Nanobody variants against human RPUSD3

The target was human RPUSD3, a mitochondrial mRNA pseudouridine synthase. The site spanned several loops, strands and helices, with hydrophobic side chains interspersed among charged and polar ones.

Target sequence: LGVRPVPEDAGFGTEARHQRQPRGSCQRSGPLGDQPFAGLLPKNLSREELVDALRAAVVDRKGPLVTLNKPQGLPVTGKPGELTLFSVLPELSQSLGLREQELQVVRASGKESSGLVLLSSCPQTASRLQKYFTHARRAQRPTATYCAVTDGIPAASEGKIQAALKLEHIDGVNLTVPVKAPSRKDILEGVKKTLSHFRVVATGSGCALVQLQPLTVFSSQLQVHMVLQLCPVLGDHMYSARVGTVLGQRFLLPAENNKPQRQVLDEALLRRLHLTPSQAAQLPLHLHLHRLLLPGTRARDTPVELLAPLPPYFSRTLQCLGLRLQ

Starting nanobody sequence: EVQLVESGGGLVKPGGSLRLSCAASTVTFSKKAAAWFRQAPGKEREFVSAISWTGGTYYARSVKGRFTISRDNAKNSLYLQMNSLRAEDTAVYYCAAEPALEEFYDAHSYDYWGQGTLVTVSS

Co-folded model of the target and the binder:
């Protein structure tokens, strides 16, 4: 389990440093063991199967806290009747031997990402931690670190991404759209200024392994932030088409004029990943909530680090591209 | 400048019903997650119900089946129908809103709040 104390200022940590690039390689073995998308939830999962999968996804239990490594594609919340993490919390609580106390979501990655979810069986603990996370974000002190693989390498090795974002209805779906120079009316109508920090950990094959630390909360902000860097997250089938290419140069297309499209990867990258174009259109989002910092139990204690292992498909991509976390 | 105003609180006997309303003047509910929270004396503010900007509804376990959240976009108003009230529902109820909020259950993530309306359930 990846729980350990870290310094109070837990920016990107030492594991986020660039490391020497190994030769890129990717396993080419038996049919079922080679599935490029291993570790995804099956379609048409029953409620009982979901509870079993979530029980197996527990990576830590301490006091009232339960930490999961959420599979990609599982919504945390949804419409009534929809199969979601929130909807099965009672069954999960029973499966974990907890009393009839309600498990509450303290912090979670979104539907399309994978990684850490923090739950609590104690309402006071949940409220205290939720307050801690919000205060940390407002103080620009990151507590969450995502790992992402990007198609393209950011021009800077680290930096801040600031963007005003809104939700818009485009081509029958609700999408996150950047707003240049938002007015006071825009802010009142739901535009929010967003901020994340990023650091490039490794590069290879025209791709980067990037750590992302959001300092705001907004739907799909990290995906759109990477699009604004002209380096869409691998597997981003909602926003990647906003990056166009002419004569080898990348540029932003107007978000209002581009319908969501399956991500298109160039031929060299497809060969590196051992994917057909059809398989690439089904590529899971490579955005994983990898690290979360919690306050120590006593005032003098250092923050506690929670870690979620990378999903198998994510690790395979890193291997194929010659990328490593340190 | 953002004004959320709750109304409809009052005294009611156990088993009774109340309907809370929250009117917004400058904030547009149709483009935000909107929620009800409550706070009983000596307790933490707790999540009651939320409605997402796409219309999905969510309820705390303690109120599911008894309370119904709804939104009227034409009137820019949020409602909470509370049925089968219990003494434990006694609290100040707050209306809240936040653009594009994914963590609707977390009170600390909401930017816009009303002043609250008191609901008392007693014999």
């Amino acid at each position: 389990l990846g729980v350990r104390p870290v310094p109070e200022d837990a920016g990107f940590g030492t594991e986020a440093r660039h490391q020497r690039q190994p030769r890129g390689s990717c396993q080419r073995s038996g049919p079922l063991g080679d599935q490029p998308f291993a570790g995804l939830l099956p379609k048409n999962l029953s409620r009982e199967e979901l509870v079993d999968a979530l029980r197996a996804a527990v990576v830590d239990r301490k006091g009232p806290l339960v930490t999961l490594n959420k599979p990609q594609g599982l919504p945390v919340t949804g419409k009534p009747g929809e199969l979601t993490l929130f909807s099965v919390l009672p069954e999960l609580s029973q499966s974990l031997g907890l009393r009839e106390q309600e498990l509450q979501v303290v912090r979670a990655s979104g539907k399309e990402s994978s990684g850490l979810v923090l739950l609590s069986s104690c309402p006071q603990t949940a409220s205290r931690l939720q307050k801690y996370f919000t205060h940390a974000r407002r103080a620009q002190r990151p507590t969450a670190t995502y790992c992402a693989v990007t198609d393209g390498i950011p021009a800077a090795s680290e930096g801040k991404i600031q963007a005003a974002l809104k939700l818009e209805h485009i081509d029958g779906v609700n999408l996150t759209v950047p707003v240049k120079a938002p007015s006071r009316k825009d802010i009142l109508e739901g535009v929010k200024k967003t901020l994340s920090h990023f650091r490039v950990v490794a590069t290879g094959s025209g791709c980067a392994l990037v750590q992302l630390q959001p300092l705001t909360v907004f739907s799909s902000q990290l995906q759109v932030h990477m699009v604004l860097q002209l380096c869409p997250v691998l597997g981003d089938h909602m926003y990647s088409a906003r990056v166009g290419t002419v004569l080898g140069q990348r540029f932003l297309l107007p978000a209002e004029n581009n319908k969501p499209q399956r991500q298109v990867l160039d031929e060299a990258l497809l060969r590196r990943l051992h994917l057909t174009p059809s398989q690439a259109a089904q590529l899971p989002l490579h955005l994983h909530l990898h690290r979360l910092l919690l306050p120590g139990t006593r005032a003098r204690d250092t923050p506690v680090e929670l870690l979620a292992p990378l999903p198998p498909y994510f690790s395979r991509t890193l291997q194929c591209l010659g990328l490593r976390l340190q | 400048e953002v004004q959320l105003v709750e109304s409809g609180g009052g005294l009611v006997k156990p088993g009774g019903s109340l309907r809370l309303s929250c009117a917004a003047s400058t904030v547009t509910f149709s483009k935000k997650a909107a929620a009800w929270f409550r706070q009983a004396p000596g307790k933490e503010r707790e999540f009651v119900s939320a409605i997402s900007w796409t219309g999905g509804t969510y309820y705390a376990r303690s109120v599911k089946g008894r309370f119904t959240i709804s939104r009227d976009n034409a009137k820019n108003s949020l409602y909470l129908q509370m049925n089968s009230l219990r003494a434990e529902d006694t609290a100040v109820y707050y209306c809240a809103a936040e653009p594009a909020l994914e963590e609707f259950y977390d009170a600390h993530s909401y930017d816009y709040w009303g002043q609250g309306t008191l609901v008392t359930v007693s014999s």

All structures and changes in binding described here were computed, and none was measured at the bench. Residues are numbered sequentially along each chain, without an antibody numbering scheme.

In the starting model, the binder's CDR3 made most of the contacts, reaching target residues that included Phe86, Gln130, Lys192 and Phe218. CDR2 lay against the target's Thr77, Gly78, Leu167 and Asn174. Each mutant was made from the best design so far, called the working design, and compared with it.

Glutamine in place of His108, in CDR3, was disfavored by the calculation. The histidine had rested on Gln130, Lys131 and Thr134 of a target helix, and glutamine kept only the latter two. Poorer coverage of Gln130 may explain the result, although the binder's Lys32 also lost a hydrogen bond to the target backbone. New salt bridges elsewhere did not compensate, and histidine stayed.

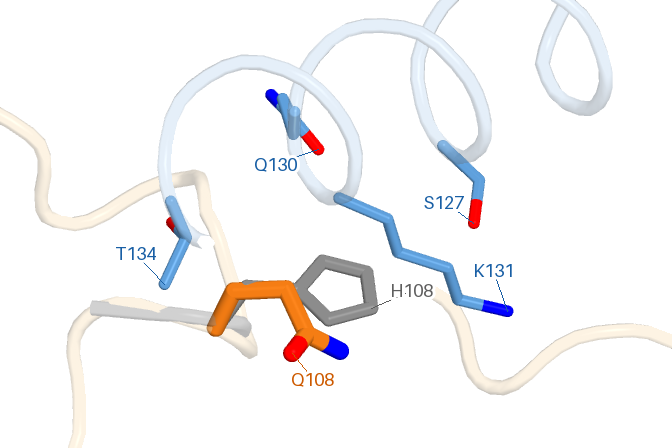
Glutamine (orange) in place of His108 (gray), with target residues Ser127, Gln130, Lys131 and Thr134 in blue. The close-ups each come from a single predicted structure, whose polar contacts are dashed; some don't hold up in repeat predictions, and the text doesn't count them.

Serine in place of Gly56, in CDR2, made little difference to the calculation. Glycine had no steady partner, whereas serine touched the target's Lys79. That contact and some new hydrogen bonds from CDR3 came with lost packing elsewhere, and the edit was not kept.

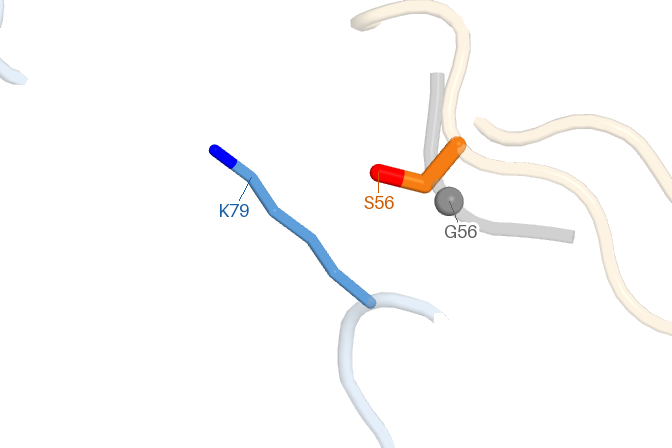
Serine in place of Gly56, beside the target's Lys79.

With valine in place of Gly56, the calculation had no clear preference, so glycine remained. The branched hydrophobic side chain also reached the target's Lys79, while the binder's Tyr58 lost its hydrogen bond to the backbone of target Gly78. Simply touching the lysine appeared to be insufficient.

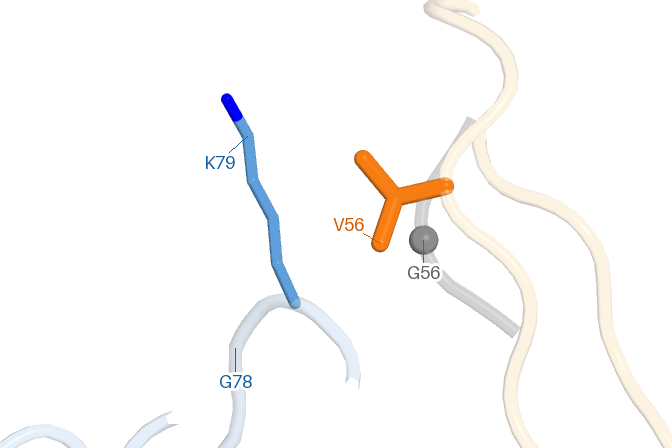
Valine in place of Gly56, with the target's Gly78 and Lys79.

Aspartate in place of Gly56 was favored by the calculation and entered the working design. It too lay against the target's Lys79, but brought a complementary negative charge. That attraction was a plausible reason, although no salt bridge appeared in this model. The binder's Glu102 gained a hydrogen bond to target Ser219, but it had also done so with serine and valine, to no net benefit.

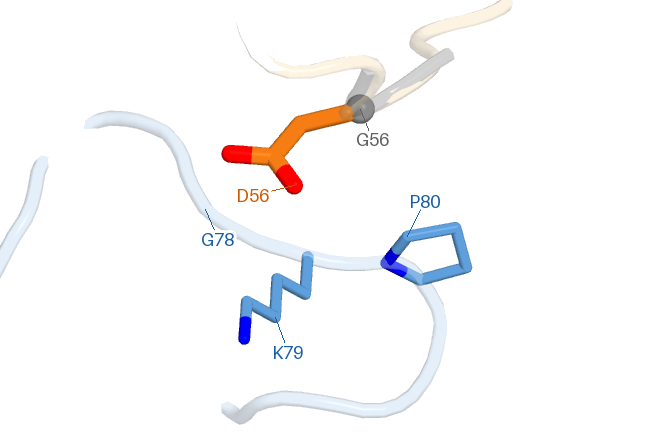
Aspartate in place of Gly56, with the target's Gly78, Lys79 and Pro80.

A mutant with asparagine in place of Trp53 in CDR2 and glutamine in place of Ser109 in CDR3 was probably disfavored, and was set aside. Tryptophan had spread across the target's Leu167, Glu168, His169 and Asn174, whereas asparagine only grazed Leu167 and Asn174. Serine had skimmed the target's Thr134 and Arg137, and glutamine settled on Val217 instead. Losing the broad aromatic surface seemed the likelier cost, but the edits were not tested separately.

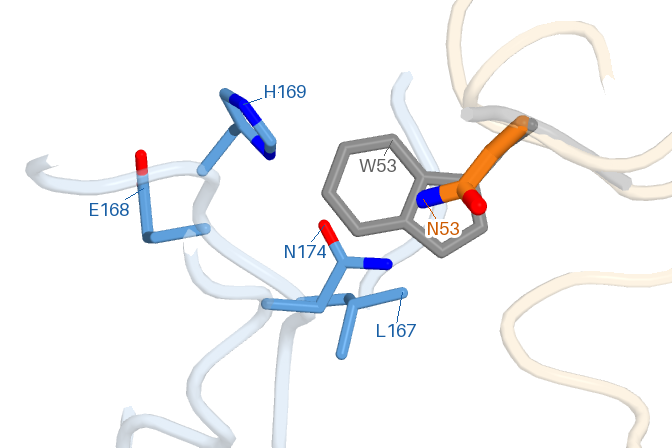
Asparagine in place of Trp53, with the target's Leu167, Glu168, His169 and Asn174.

Valine in place of Pro99 and methionine in place of Ser109, both in CDR3, were together strongly favored by the calculation and carried forward. Valine preserved the proline's contact with target Gly190. Methionine exchanged the serine's marginal contacts for packing against target Val217, a suitable partner for a flexible hydrophobic side chain. The binder's Asp56 also formed a salt bridge with target Lys79 and touched Pro80. Better hydrophobic packing and release of the proline's backbone constraint could both have contributed, so neither edit could be credited alone.

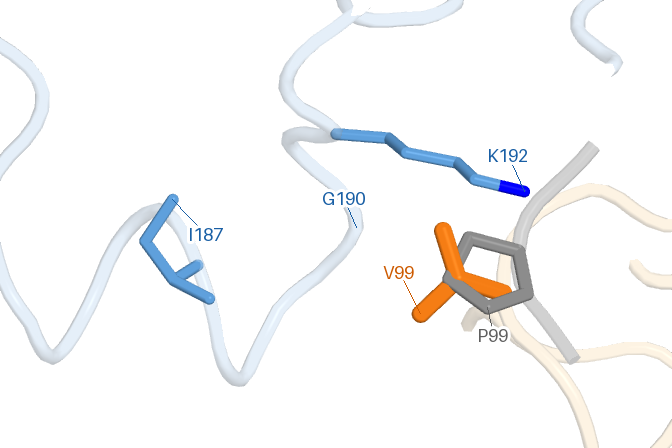
Valine in place of Pro99, with the target's Ile187, Gly190 and Lys192.

Tyrosine in place of Asp56 was neither favored nor disfavored. The salt bridge to target Lys79 disappeared, but the ring lay along Gly78, Lys79 and Pro80 of the same loop. Broader packing may have made up for the lost charge pair, suggesting more than one way to engage this loop. The working design kept aspartate.

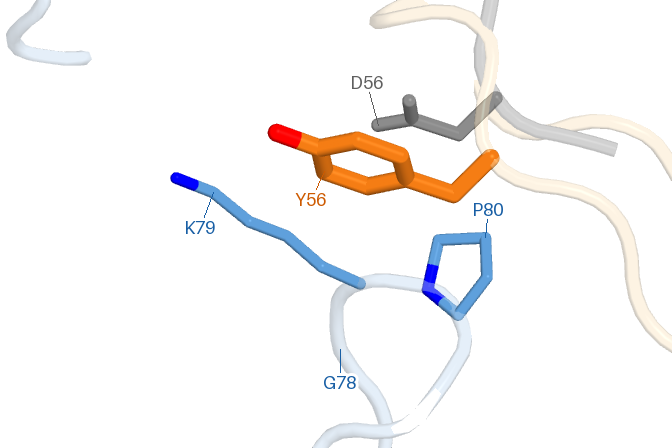
Tyrosine in place of Asp56, with the target's Gly78, Lys79 and Pro80.

Methionine in place of Ala100, in CDR3, came out about level with the working design and was not adopted. Alanine had touched the target's Leu167 and Phe218, while methionine met only Leu167. Despite these hydrophobic neighbors, the longer side chain found no additional partner.

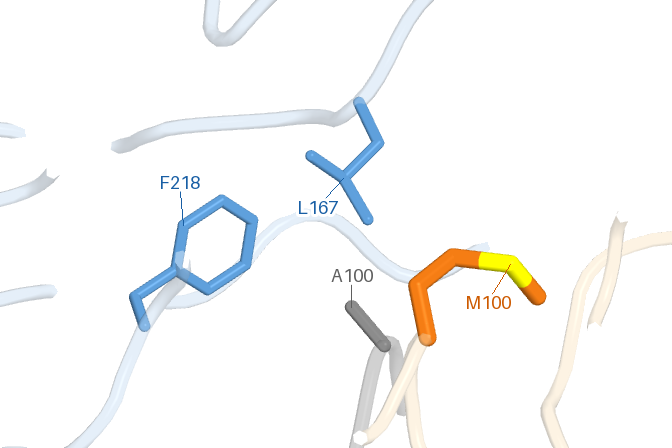
Methionine in place of Ala100, near the target's Leu167 and Phe218.

Combining glycine in place of Thr26 in CDR1 with aspartate in place of the binder's Glu102 in CDR3 left the prediction essentially unchanged. Position 26 went from no lasting contact to a glancing one with target Leu188. Glutamate had hydrogen-bonded to target Ser219, but the shorter aspartate only brushed that residue and Thr77. The bond was either dispensable or offset by gains such as a hydrogen bond from binder Thr28 to target Glu189. Neither edit was retained.

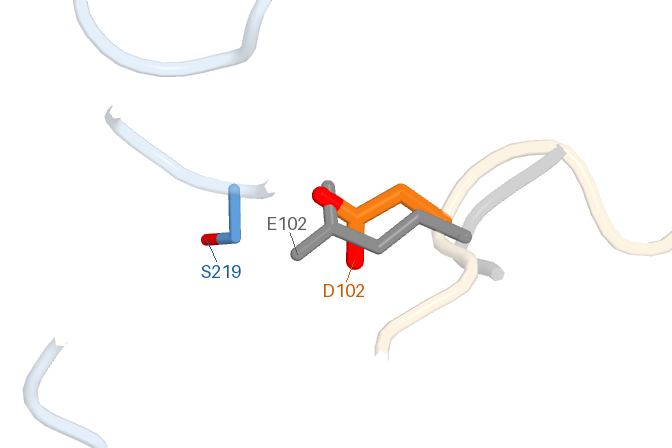
Aspartate in place of the binder's Glu102, beside the target's Ser219.

Serine in place of Thr26, paired with threonine in place of Trp53, was disfavored by the calculation, and both were dropped. Position 26 had no steady contact before or after. At position 53, threonine lost the tryptophan's packing against target Leu167 and Asn174, and the salt bridge from binder Asp56 to target Lys79 also went. As with asparagine, this pointed to a need for a large side chain there, though no mutant isolated the effect.

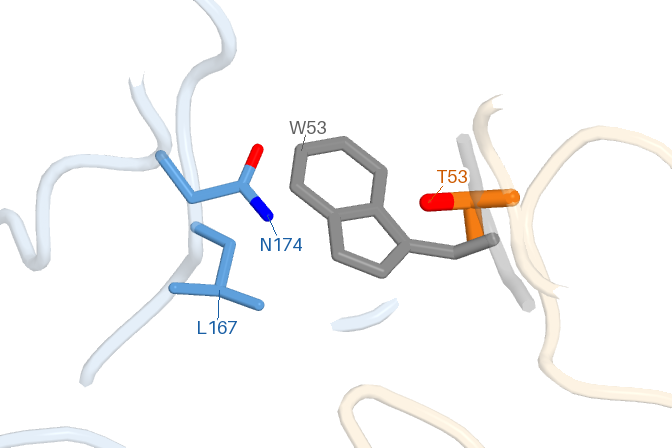
Threonine in place of Trp53, with the target's Leu167 and Asn174.

Glycine in place of Ala100 was favored by the calculation and joined the working design. The alanine's contacts with target Leu167 and Phe218 gave way to a hydrogen bond between the glycine backbone and that of target Ser219. The binder's Val99 picked up the Phe218 contact, and its Lys31 formed a salt bridge with target Glu168. Since the bulkier methionine had been tolerated, the gain probably reflected glycine's backbone freedom more than relief of crowding.

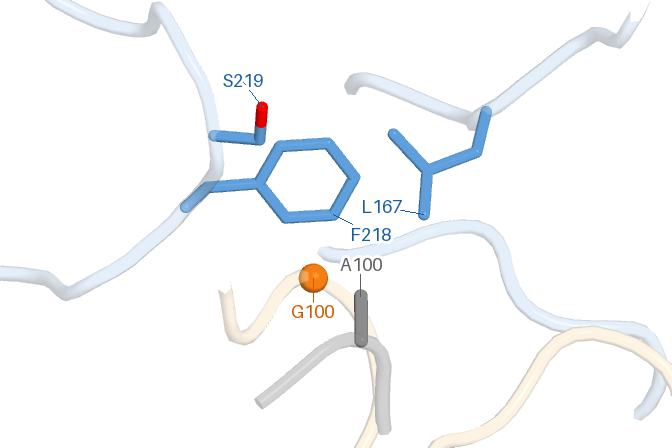
Glycine in place of Ala100, with the target's Leu167, Phe218 and Ser219.

Glutamine in place of Tyr58 in CDR2, together with glutamine in place of Glu103 in CDR3, drew no preference from the calculation and was not carried forward. Position 58 kept its hydrogen bond to the backbone of target Gly78, while its packing moved from Pro80 to Phe86. Position 103 stayed against target Val76 but lost its hydrogen bonds to Thr77. New hydrogen bonds from CDR1 to the target's Leu188 and Glu189 may have balanced that loss.

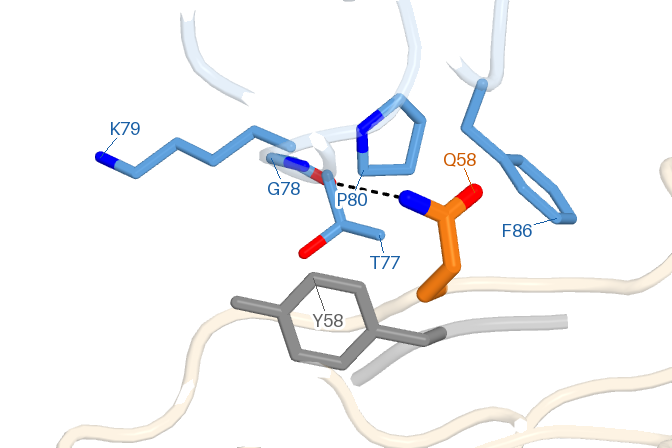
Glutamine in place of Tyr58, with the target's Thr77, Gly78, Lys79, Pro80 and Phe86.

Isoleucine in place of Thr28, in CDR1, was neutral in the calculation, and threonine stayed. Threonine had scarcely reached target Leu188, and isoleucine made no consistent contact, so the added hydrophobic surface apparently went unused. Nearby, the binder's Lys31 traded its salt bridge with target Glu168 for contact with Glu189.

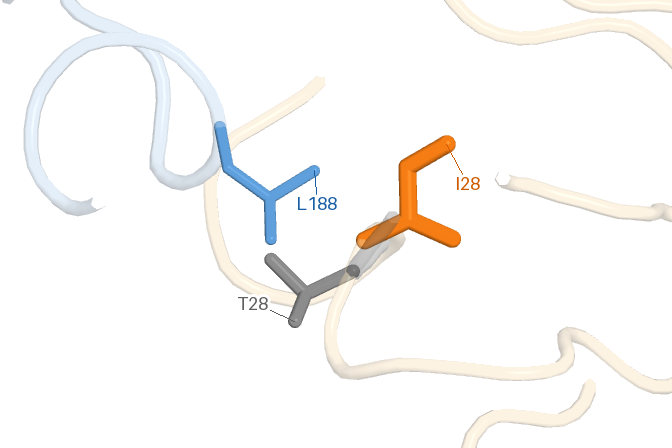
Isoleucine in place of Thr28, near the target's Leu188.

A mutant carrying glutamine in place of Thr57 in CDR2 and asparagine in place of His108 fared about the same as the working design and did not replace it. Both residues at position 57 only grazed target Pro80. Asparagine lost the histidine's contact with target Ser127 and its backbone hydrogen bond to Thr134, but lay against Gln130, Lys131 and Thr134. Keeping Gln130 may explain why it was tolerated where glutamine was not, although the surrounding designs differed.

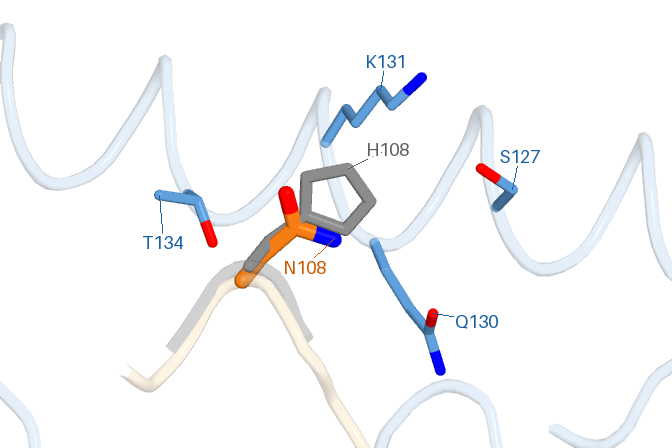
Asparagine in place of His108, with the target's Ser127, Gln130, Lys131 and Thr134.

The best design overall carried aspartate in place of Gly56, valine in place of Pro99, glycine in place of Ala100 and methionine in place of Ser109. The calculation strongly favored it over the start, and its interface was predicted with confidence.

Final nanobody sequence: EVQLVESGGGLVKPGGSLRLSCAASTVTFSKKAAAWFRQAPGKEREFVSAISWTGDTYYARSVKGRFTISRDNAKNSLYLQMNSLRAEDTAVYYCAAEVGLEEFYDAHMYDYWGQGTLVTVSS

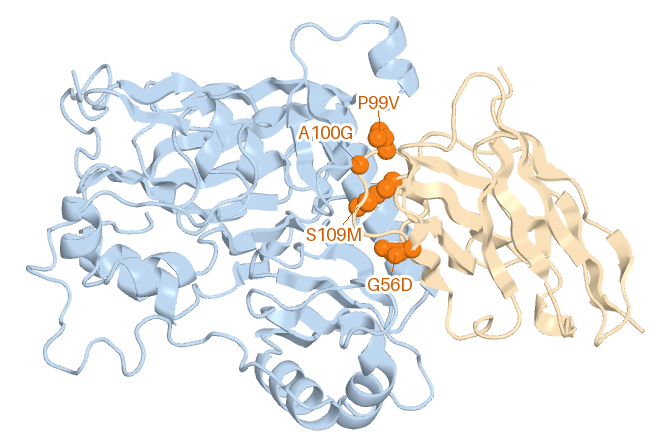
The whole final complex, with the target in pale blue, the binder in pale orange and the side chains that differ from the start as orange spheres.

Against this target, the predictions favored a CDR3 fitted closely to the target loop from Val217 to Ser219. That meant glycine at binder position 100 for a backbone hydrogen bond, and hydrophobic valine and methionine at 99 and 109, which were supported only as a pair. In CDR2, they favored a large aromatic residue at 53 over target Leu167 and Asn174, and either aspartate or tyrosine at 56 beside target Lys79. Binder position 108 appeared to need a side chain that stayed on target Gln130, as histidine and asparagine did. Salt bridges from binder Glu98 and Asp111 to target Lys192 and Arg138, respectively, were present in the final model but untested.

The predictions argued against glutamine at binder position 108 and, with less certainty, small polar residues at 53. They showed no advantage in extra bulk at 100 or in the edits tried at 26, 28, 57, 58, 102 and 103.